Shaping a minibinder for a helical site of mixed chemistry

The site on this target, a polymerase beta nucleotidyltransferase domain-containing protein from the Microgenomates group, mixes oily and aromatic side chains with charges of both signs. A binder must cover the nonpolar surface without leaving the charged groups cut off from water or a partner.

The target sequence: MISNTQKHELSAYFSGQPVDAVYLFGSQATGKGNKLSDIDVAVLFSEGLDDRQRFDLRLSMMSDVGKISHFYDNAEVVDLDNVPLALQYQAIAPRQELFVKNRTRQVLFEARVMSKFFDYVYFIKTNTSVGLAAIIR

The starting design, an 87-residue minibinder: NELSEVFLERMEEFREVGEDVEESAEGSEKGEEIREAFDDYVEQVDAVYPYLKERVKEDDDPELEKAAVEFISDLIRRKMKELRALQ

Computed backbone of the complex, before any changes:
């Protein structure tokens, strides 16, 4: 598990980045992590960045998060605007916030993910054959 | 507060729409489908509204409250439209 000191260092790091919210998720968020596990960080980037800018930022963040957390090559950074709904929900469900710059955007993003996720669950429950095809893809 | 007032107003409209749509399908197989959809749509709204209410209560931020009001109003309006489409 990363320490409270490391969490504060990560928060300070992200305060200087073009992000609106940052989450800790995966094993570090659920308390099942160890020193051999990955550290998984999900980022809601500031609006107005293009795909190339977000890609370049993700690479630098992976390196910097790895150094700060002492997970080095075992740090993952996820761009929440570019992942499937299931991963978006997985990232927000533990509600482990590392840093929040834009609370309104964070709250609306989470509400949107929750709404879409419950729509998806309801759709699967109601339309099993169609839902299986969507899941298998 | 404004979020709670808008929520209650929209849910009352939603209940009325549910009654109207169910009445139009009376005596058909669609009546049961509509009732099940209405119950499930209410559950979906009930998953989101308490979250928004808590966030607005925690932050004294008019911009957040305005955004939450618009979000919940739009969500409920969409569910009313979806329910009407089942007629």
């Amino acid at each position: 598990m990363i320490s409270n000191t490391q969490k504060h260092e990560l928060s300070a790091y992200f305060s200087g980045q073009p992000v609106d919210a940052v989450y800790l998720f995966g094993s570090q968020a659920t308390g099942k992590g160890n020193k051999l596990s990955d550290i998984d960080v999900a980022v809601l980037f500031s609006e107005g960045l293009d795909d190339r800018q977000r890609f370049d930022l993700r690479l630098s963040m992976m390196s910097d998060v790895g150094k700060i957390s002492h997970f080095y090559d075992n740090a993952e950074v996820v761009d929440l605007d570019n992942v499937p709904l299931a991963l978006q929900y997985q990232a927000i469900a533990p509600r482990q916030e590392l840093f929040v710059k834009n609370r309104t955007r964070q709250v609306l993003f989470e509400a949107r993910v929750m709404s879409k996720f419950f729509d998806y669950v309801y759709f699967i429950k109601t339309n099993t054959s169609v839902g299986l095809a969507a899941i298998i893809r | 507060n404004e979020l709670s007032e808008v929520f209650l107003e929209r849910m009352e409209e939603f209940r009325e729409v549910g009654e109207d749509v169910e009445e139009s399908a009376e005596g058909s197989e669609k009546g049961e489908e509509i009732r099940e959809a209405f119950d499930d749509y209410v559950e979906q709204v009930d998953a989101v509204y308490p979250y928004l209410k808590e966030r607005v209560k925690e932050d004294d931020d008019p911009e957040l409250e305005k955004a939450a009001v618009e979000f919940i109003s739009d969500l409920i309006r969409r569910k009313m439209k979806e329910l009407r489409a089942l007629q």

All structures and binding effects here are computed, and none is measured. The binder meets the site with its second and third helices and the loop between them. Every mutation is in the binder, and each variant is built on and compared with the best design so far.

What does Gln44Glu do in the second helix, where the glutamine rests against target Asp119? Computed binding goes up, and the mutation is kept. The glutamate hydrogen-bonds to target Ser115 and lies against Ser115 and Phe118, while binder Arg55 gains a hydrogen bond to target Gln106. These gains seem to outweigh placing a negative charge near Asp119.

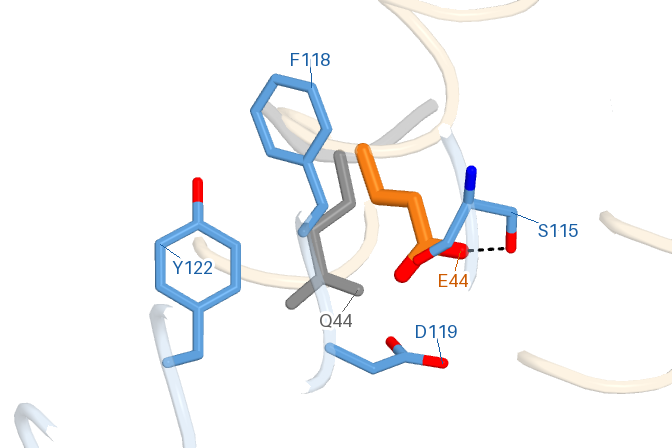
Gln44Glu with target Ser115, Phe118, Asp119 and Tyr122, showing the old side chain in gray, the new one in orange and target residues in blue. The close-ups each come from a single predicted structure, whose polar contacts are dashed; some don't hold up in repeat predictions, and the text doesn't count them.

How does Glu43Lys/Glu63Leu fare? Glu43, in the second helix, leans on target Tyr122 and hydrogen-bonds to it, while Glu63, in the third, grazes target Thr104. The pair is predicted to weaken binding greatly and is dropped. Lys43 only brushes target Phe118, and Leu63 stays marginal at Thr104. Losing Tyr122 is a plausible cause, though neither mutation is tested alone.

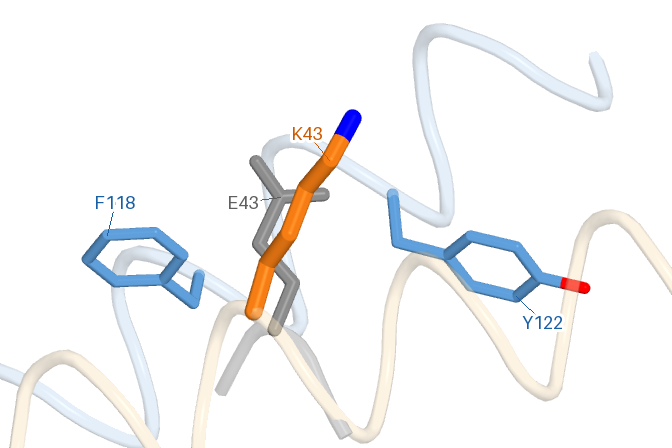
Glu43Lys with target Phe118 and Tyr122.

What does Glu82Asp do at a third-helix position with no lasting target contact? Computed binding is about the same, so Glu82 stays. The aspartate also finds no partner, and binder Arg55 loses its hydrogen bond to target Gln106 at no apparent cost.

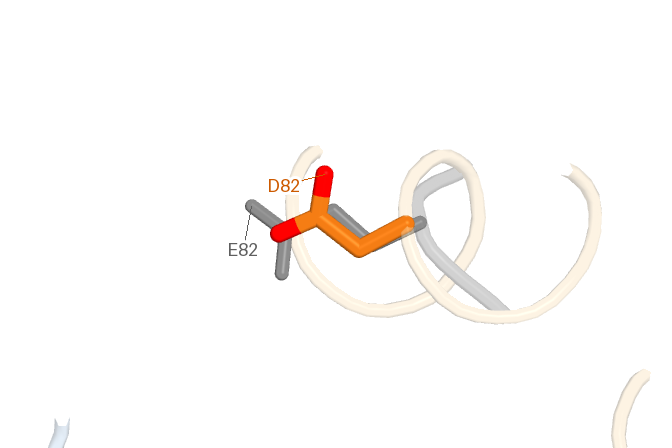
Glu82Asp, with no target residue near enough to draw.

What follows from Asp59Glu in the loop, where the aspartate lies against target Arg103 in a salt bridge? Predicted binding holds steady, and Asp59 is retained. Glutamate makes the same contacts, suggesting that the loop can accommodate a longer acid.

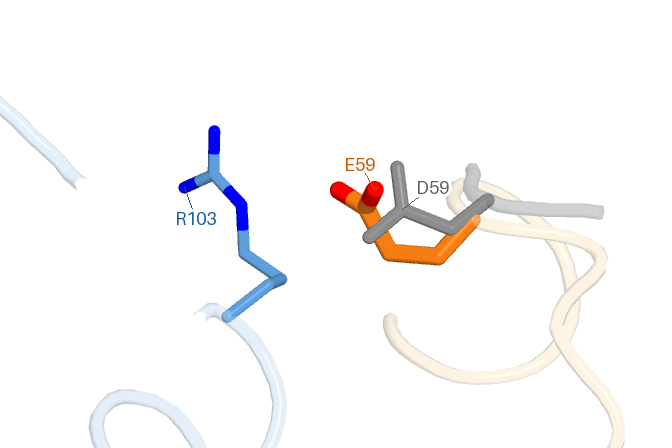
Asp59Glu with target Arg103.

And Asp59Leu, which makes that partner of target Arg103 nonpolar? Computed binding goes down, and the variant is set aside. Leucine still touches Arg103 but cannot form a salt bridge, and a new contact between binder Leu52 and target Ala111 does not compensate. Since either acid serves, the charge probably matters more than the length.

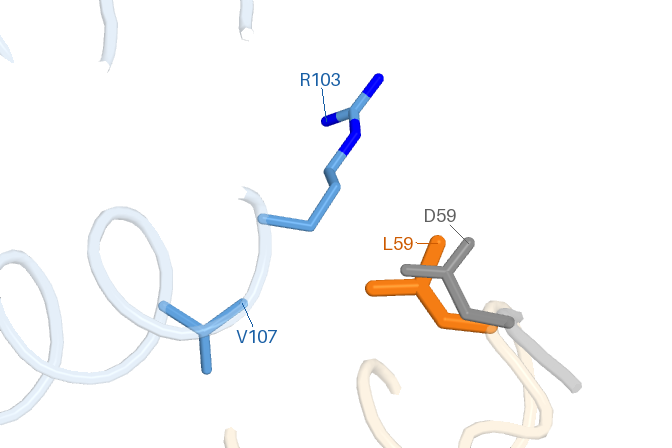
Asp59Leu with target Arg103 and Val107.

What happens with Tyr51Asn? This second-helix tyrosine spreads over target Val107, Glu110, Ala111 and Met114 and hydrogen-bonds to Glu110. Computed binding goes down sharply, so tyrosine stays. Asparagine hydrogen-bonds to target Arg95 and Glu110 but keeps its packing only with Met114. Binder Val48 and Leu52 pick up contacts nearby, and binder Arg55 loses its bond to target Gln106. Hydrogen bonds appear to be a poor substitute for the broad ring.

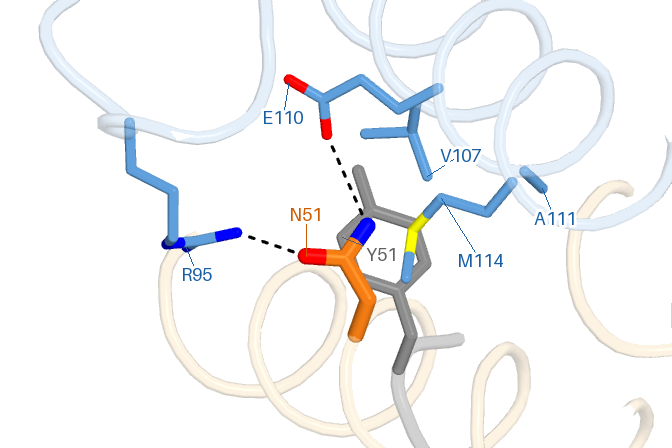
Tyr51Asn with target Arg95, Val107, Glu110, Ala111 and Met114.

How about Asp40His, earlier in the second helix, where the aspartate touches target Tyr122? This is predicted to strengthen binding, and it joins Gln44Glu in the best design so far. Histidine sits against both Phe118 and Tyr122 of the target and hydrogen-bonds to its Asp119. A ring that can donate a hydrogen bond likely suits this aromatic, acidic patch better than a carboxylate does.

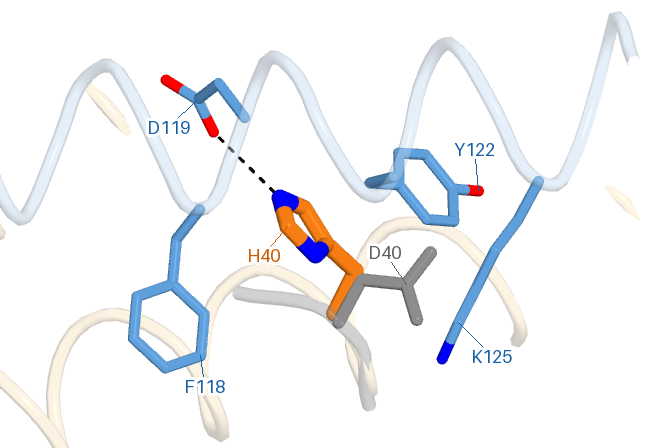
Asp40His with target Phe118, Asp119, Tyr122 and Lys125.

What does Tyr51Pro do in place of the ring covering target Val107, Glu110, Ala111 and Met114? Computed binding goes down, and the mutation is discarded. Proline just reaches target Arg95, although binder Val48 now meets target Ala111 and Met114, and binder Arg55 meets Arg95. The missing ring is again the likely cost, and proline may also strain the helix.

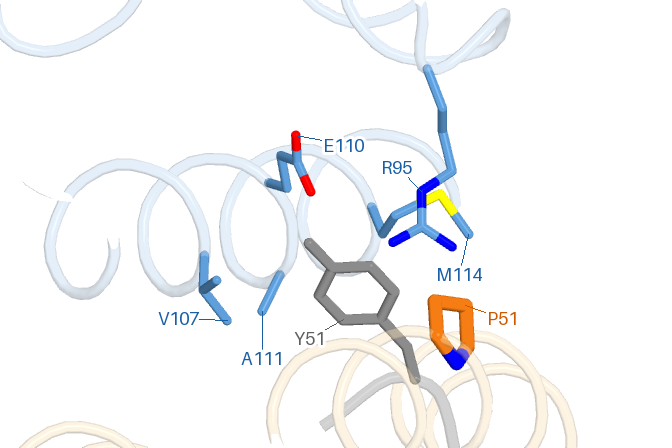
Tyr51Pro with target Arg95, Val107, Glu110, Ala111 and Met114.

What of Tyr51Phe, which removes the hydroxyl that bonds to target Glu110? Predicted binding is essentially unchanged, and Tyr51 remains. Phenylalanine loses the hydrogen bond but still covers target Val107, Glu110, Ala111 and Met114. Alongside the asparagine and proline results, this suggests that the ring does most of the work.

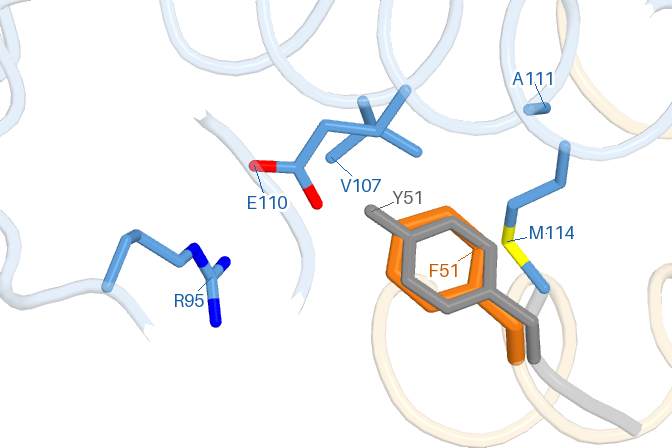
Tyr51Phe with target Arg95, Val107, Glu110, Ala111 and Met114.

How does the design respond to Leu64Ala, where the third-helix leucine nestles against target Thr104 and Val107? A large weakening of binding is predicted, so leucine is kept. Alanine scarcely reaches Thr104 and loses Val107, probably leaving a gap in the interface. New contacts from binder Tyr41 and Leu86 to target Val130 do not make up for it.

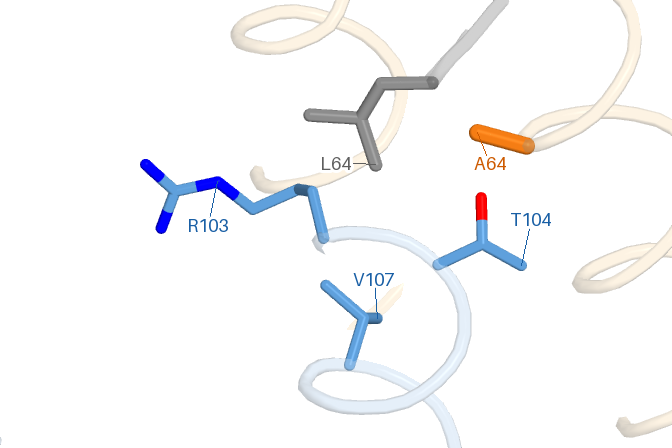
Leu64Ala with target Arg103, Thr104 and Val107.

What comes of Leu52Met, where the second-helix leucine skims target Val107 and Ala111? Computed binding stays level, and the mutation is not adopted. Methionine makes fuller contact with both residues, but the cost of ordering its flexible chain may cancel the benefit.

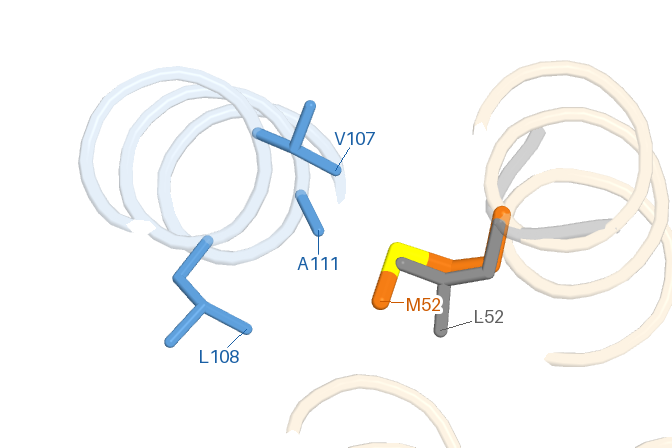
Leu52Met with target Val107, Leu108 and Ala111.

What does Tyr51Phe/Lys79Arg do? Tyr51 covers the target patch around Glu110 and bonds to that acid, while Lys79, in the third helix, forms a salt bridge with target Asp119. Computed binding goes down steeply, and neither mutation is kept. Phe51 retains the packing without the hydrogen bond, and Arg79 retains the bridge. Tyr51Phe alone is neutral, so suspicion falls on arginine or the combination, but the contacts do not explain the drop.

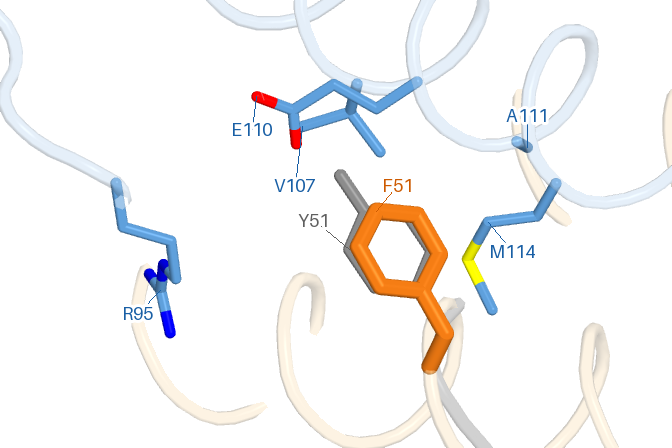
Tyr51Phe, from the paired variant, with target Arg95, Val107, Glu110, Ala111 and Met114.

How does Val48Ile/Arg78Ser compare? Val48, in the second helix, touches target Ser115, and Arg78, in the third, has no persistent target contact. Computed binding goes up, and both mutations are carried forward. Ile48 reaches target Met114 as well as Ser115, while Ser78 remains unengaged. Binder Tyr51 adds a contact with target Arg95, and binder Glu82 comes near the like charge of target Asp119. Better nonpolar filling by isoleucine is plausible, but the two mutations cannot be credited separately.

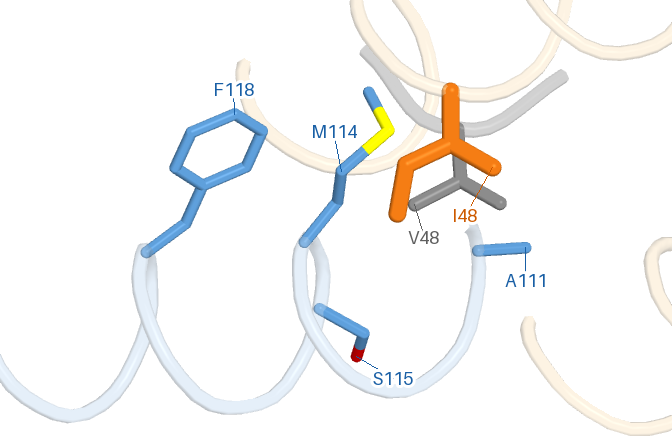
Val48Ile with target Ala111, Met114, Ser115 and Phe118.

What does Lys79Arg do by itself, replacing the lysine paired with target Asp119? It is predicted to weaken binding, so lysine stays. Arginine keeps the salt bridge, and binder Glu82 is no longer close to Asp119, so the contacts offer no clear explanation. The bulkier charged group may simply fit less well.

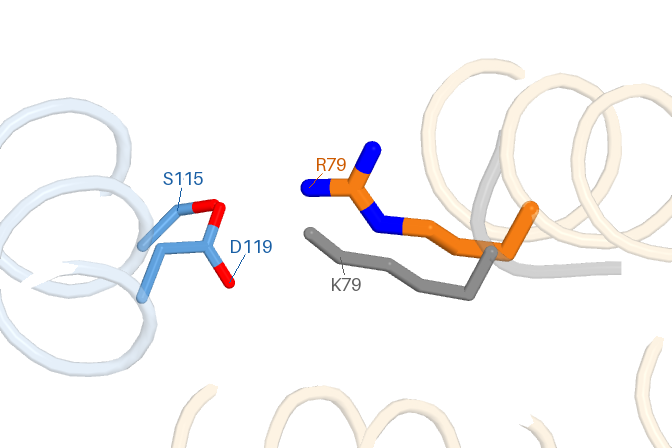
Lys79Arg with target Ser115 and Asp119.

What happens with Leu52Ser, at the leucine that lightly touches target Val107 and Ala111? Computed binding goes down a long way, and Leu52 is retained. Serine makes no lasting contact with the target. So light a contact hardly accounts for so large a loss, but since methionine is tolerated, nonpolar bulk here may support the binder's own helix packing.

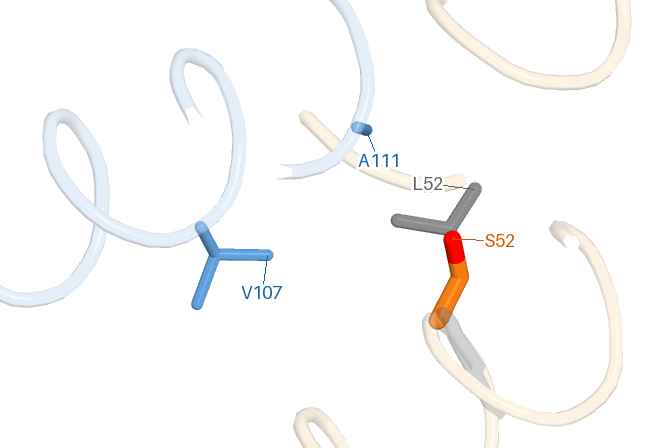
Leu52Ser with target Val107 and Ala111.

How does Tyr51Phe fare now that the tyrosine also touches target Arg95? Computed binding shows no real change, and tyrosine is retained. Phenylalanine gives up Arg95 and the hydrogen bond to target Glu110 but preserves the other packing, while binder Glu82 moves away from target Asp119. The hydroxyl again looks dispensable.

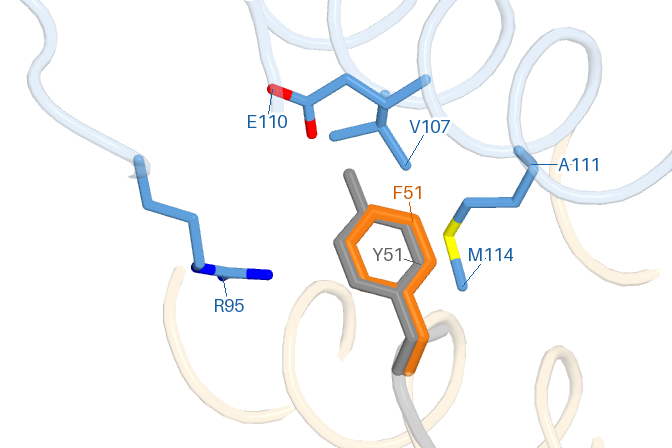
Tyr51Phe with target Arg95, Val107, Glu110, Ala111 and Met114.

What follows from Glu44Asp/Lys79His? Glu44 bonds to target Ser115 and rests on Ser115 and Phe118, while Lys79 pairs with target Asp119. The variant is predicted to weaken binding severely and is dropped. Asp44 keeps Ser115 and is no longer near Asp119, but it loses Phe118, and His79 finds no stable partner. Binder His40 gains some packing against Asp119. The shorter acid and the lost salt bridge may both contribute, though their effects cannot be separated.

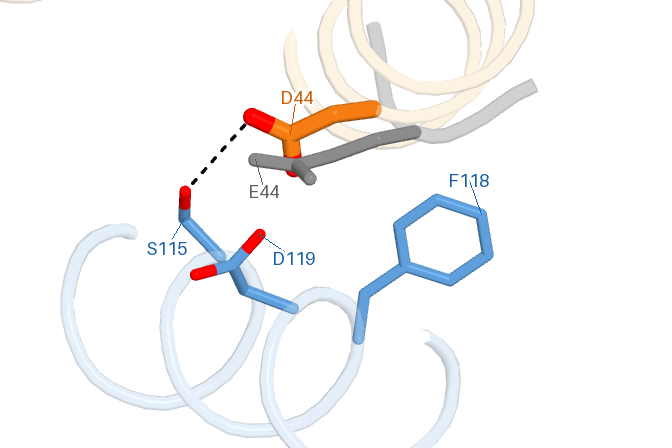
Glu44Asp with target Ser115, Phe118 and Asp119.

What does Ala47Arg do, where the second-helix alanine sits against target Phe118? Computed binding is about the same, so alanine stays. Arginine also lies against Phe118, and binder Arg55 gains a hydrogen bond to target Gln106. The added charge finds no partner, which may be why it brings nothing.

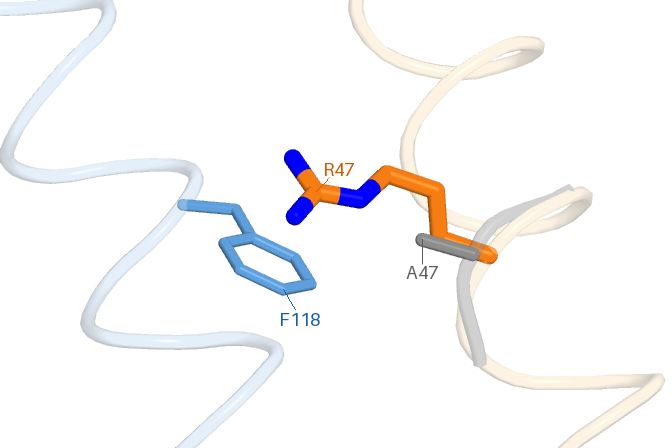
Ala47Arg with target Phe118.

The best design overall carries Asp40His/Gln44Glu/Val48Ile/Arg78Ser. Its computed binding is far stronger than that of the starting design, and its interface is predicted with confidence.

Its sequence: NELSEVFLERMEEFREVGEDVEESAEGSEKGEEIREAFDHYVEEVDAIYPYLKERVKEDDDPELEKAAVEFISDLIRSKMKELRALQ

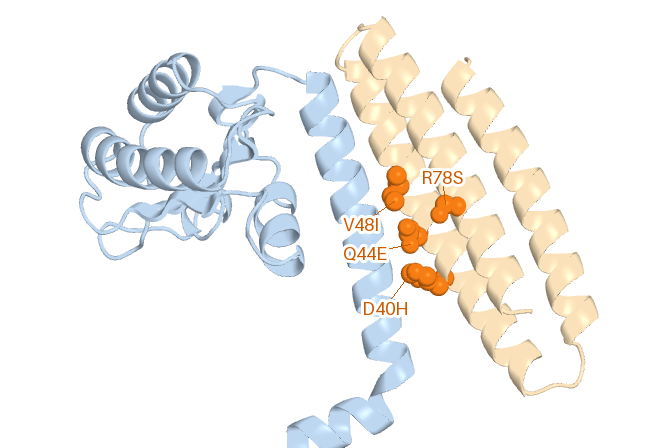
The whole final complex, with the target in pale blue, the binder in pale orange and the side chains that differ from the start as orange spheres.

The predictions favor a binder with a well-filled nonpolar center: an aromatic ring at position 51 over target Val107, Ala111 and Met114, leucine at 64 against target Thr104 and Val107, and leucine or methionine at 52. Isoleucine at 48 is favored together with serine at 78. Around this center, they favor histidine at 40 against target Phe118, Asp119 and Tyr122, glutamate at 44 reaching target Ser115 and Phe118, an acid at 59 for target Arg103, and lysine at 79 for target Asp119. Binder Arg55, Ala67 and Phe71 also line the interface but are never varied.

The predictions argue against removing the ring at 51, shrinking 52 or 64, making 59 nonpolar, or swapping Lys79 even for arginine. The pairs Glu43Lys/Glu63Leu and Glu44Asp/Lys79His are also strongly disfavored.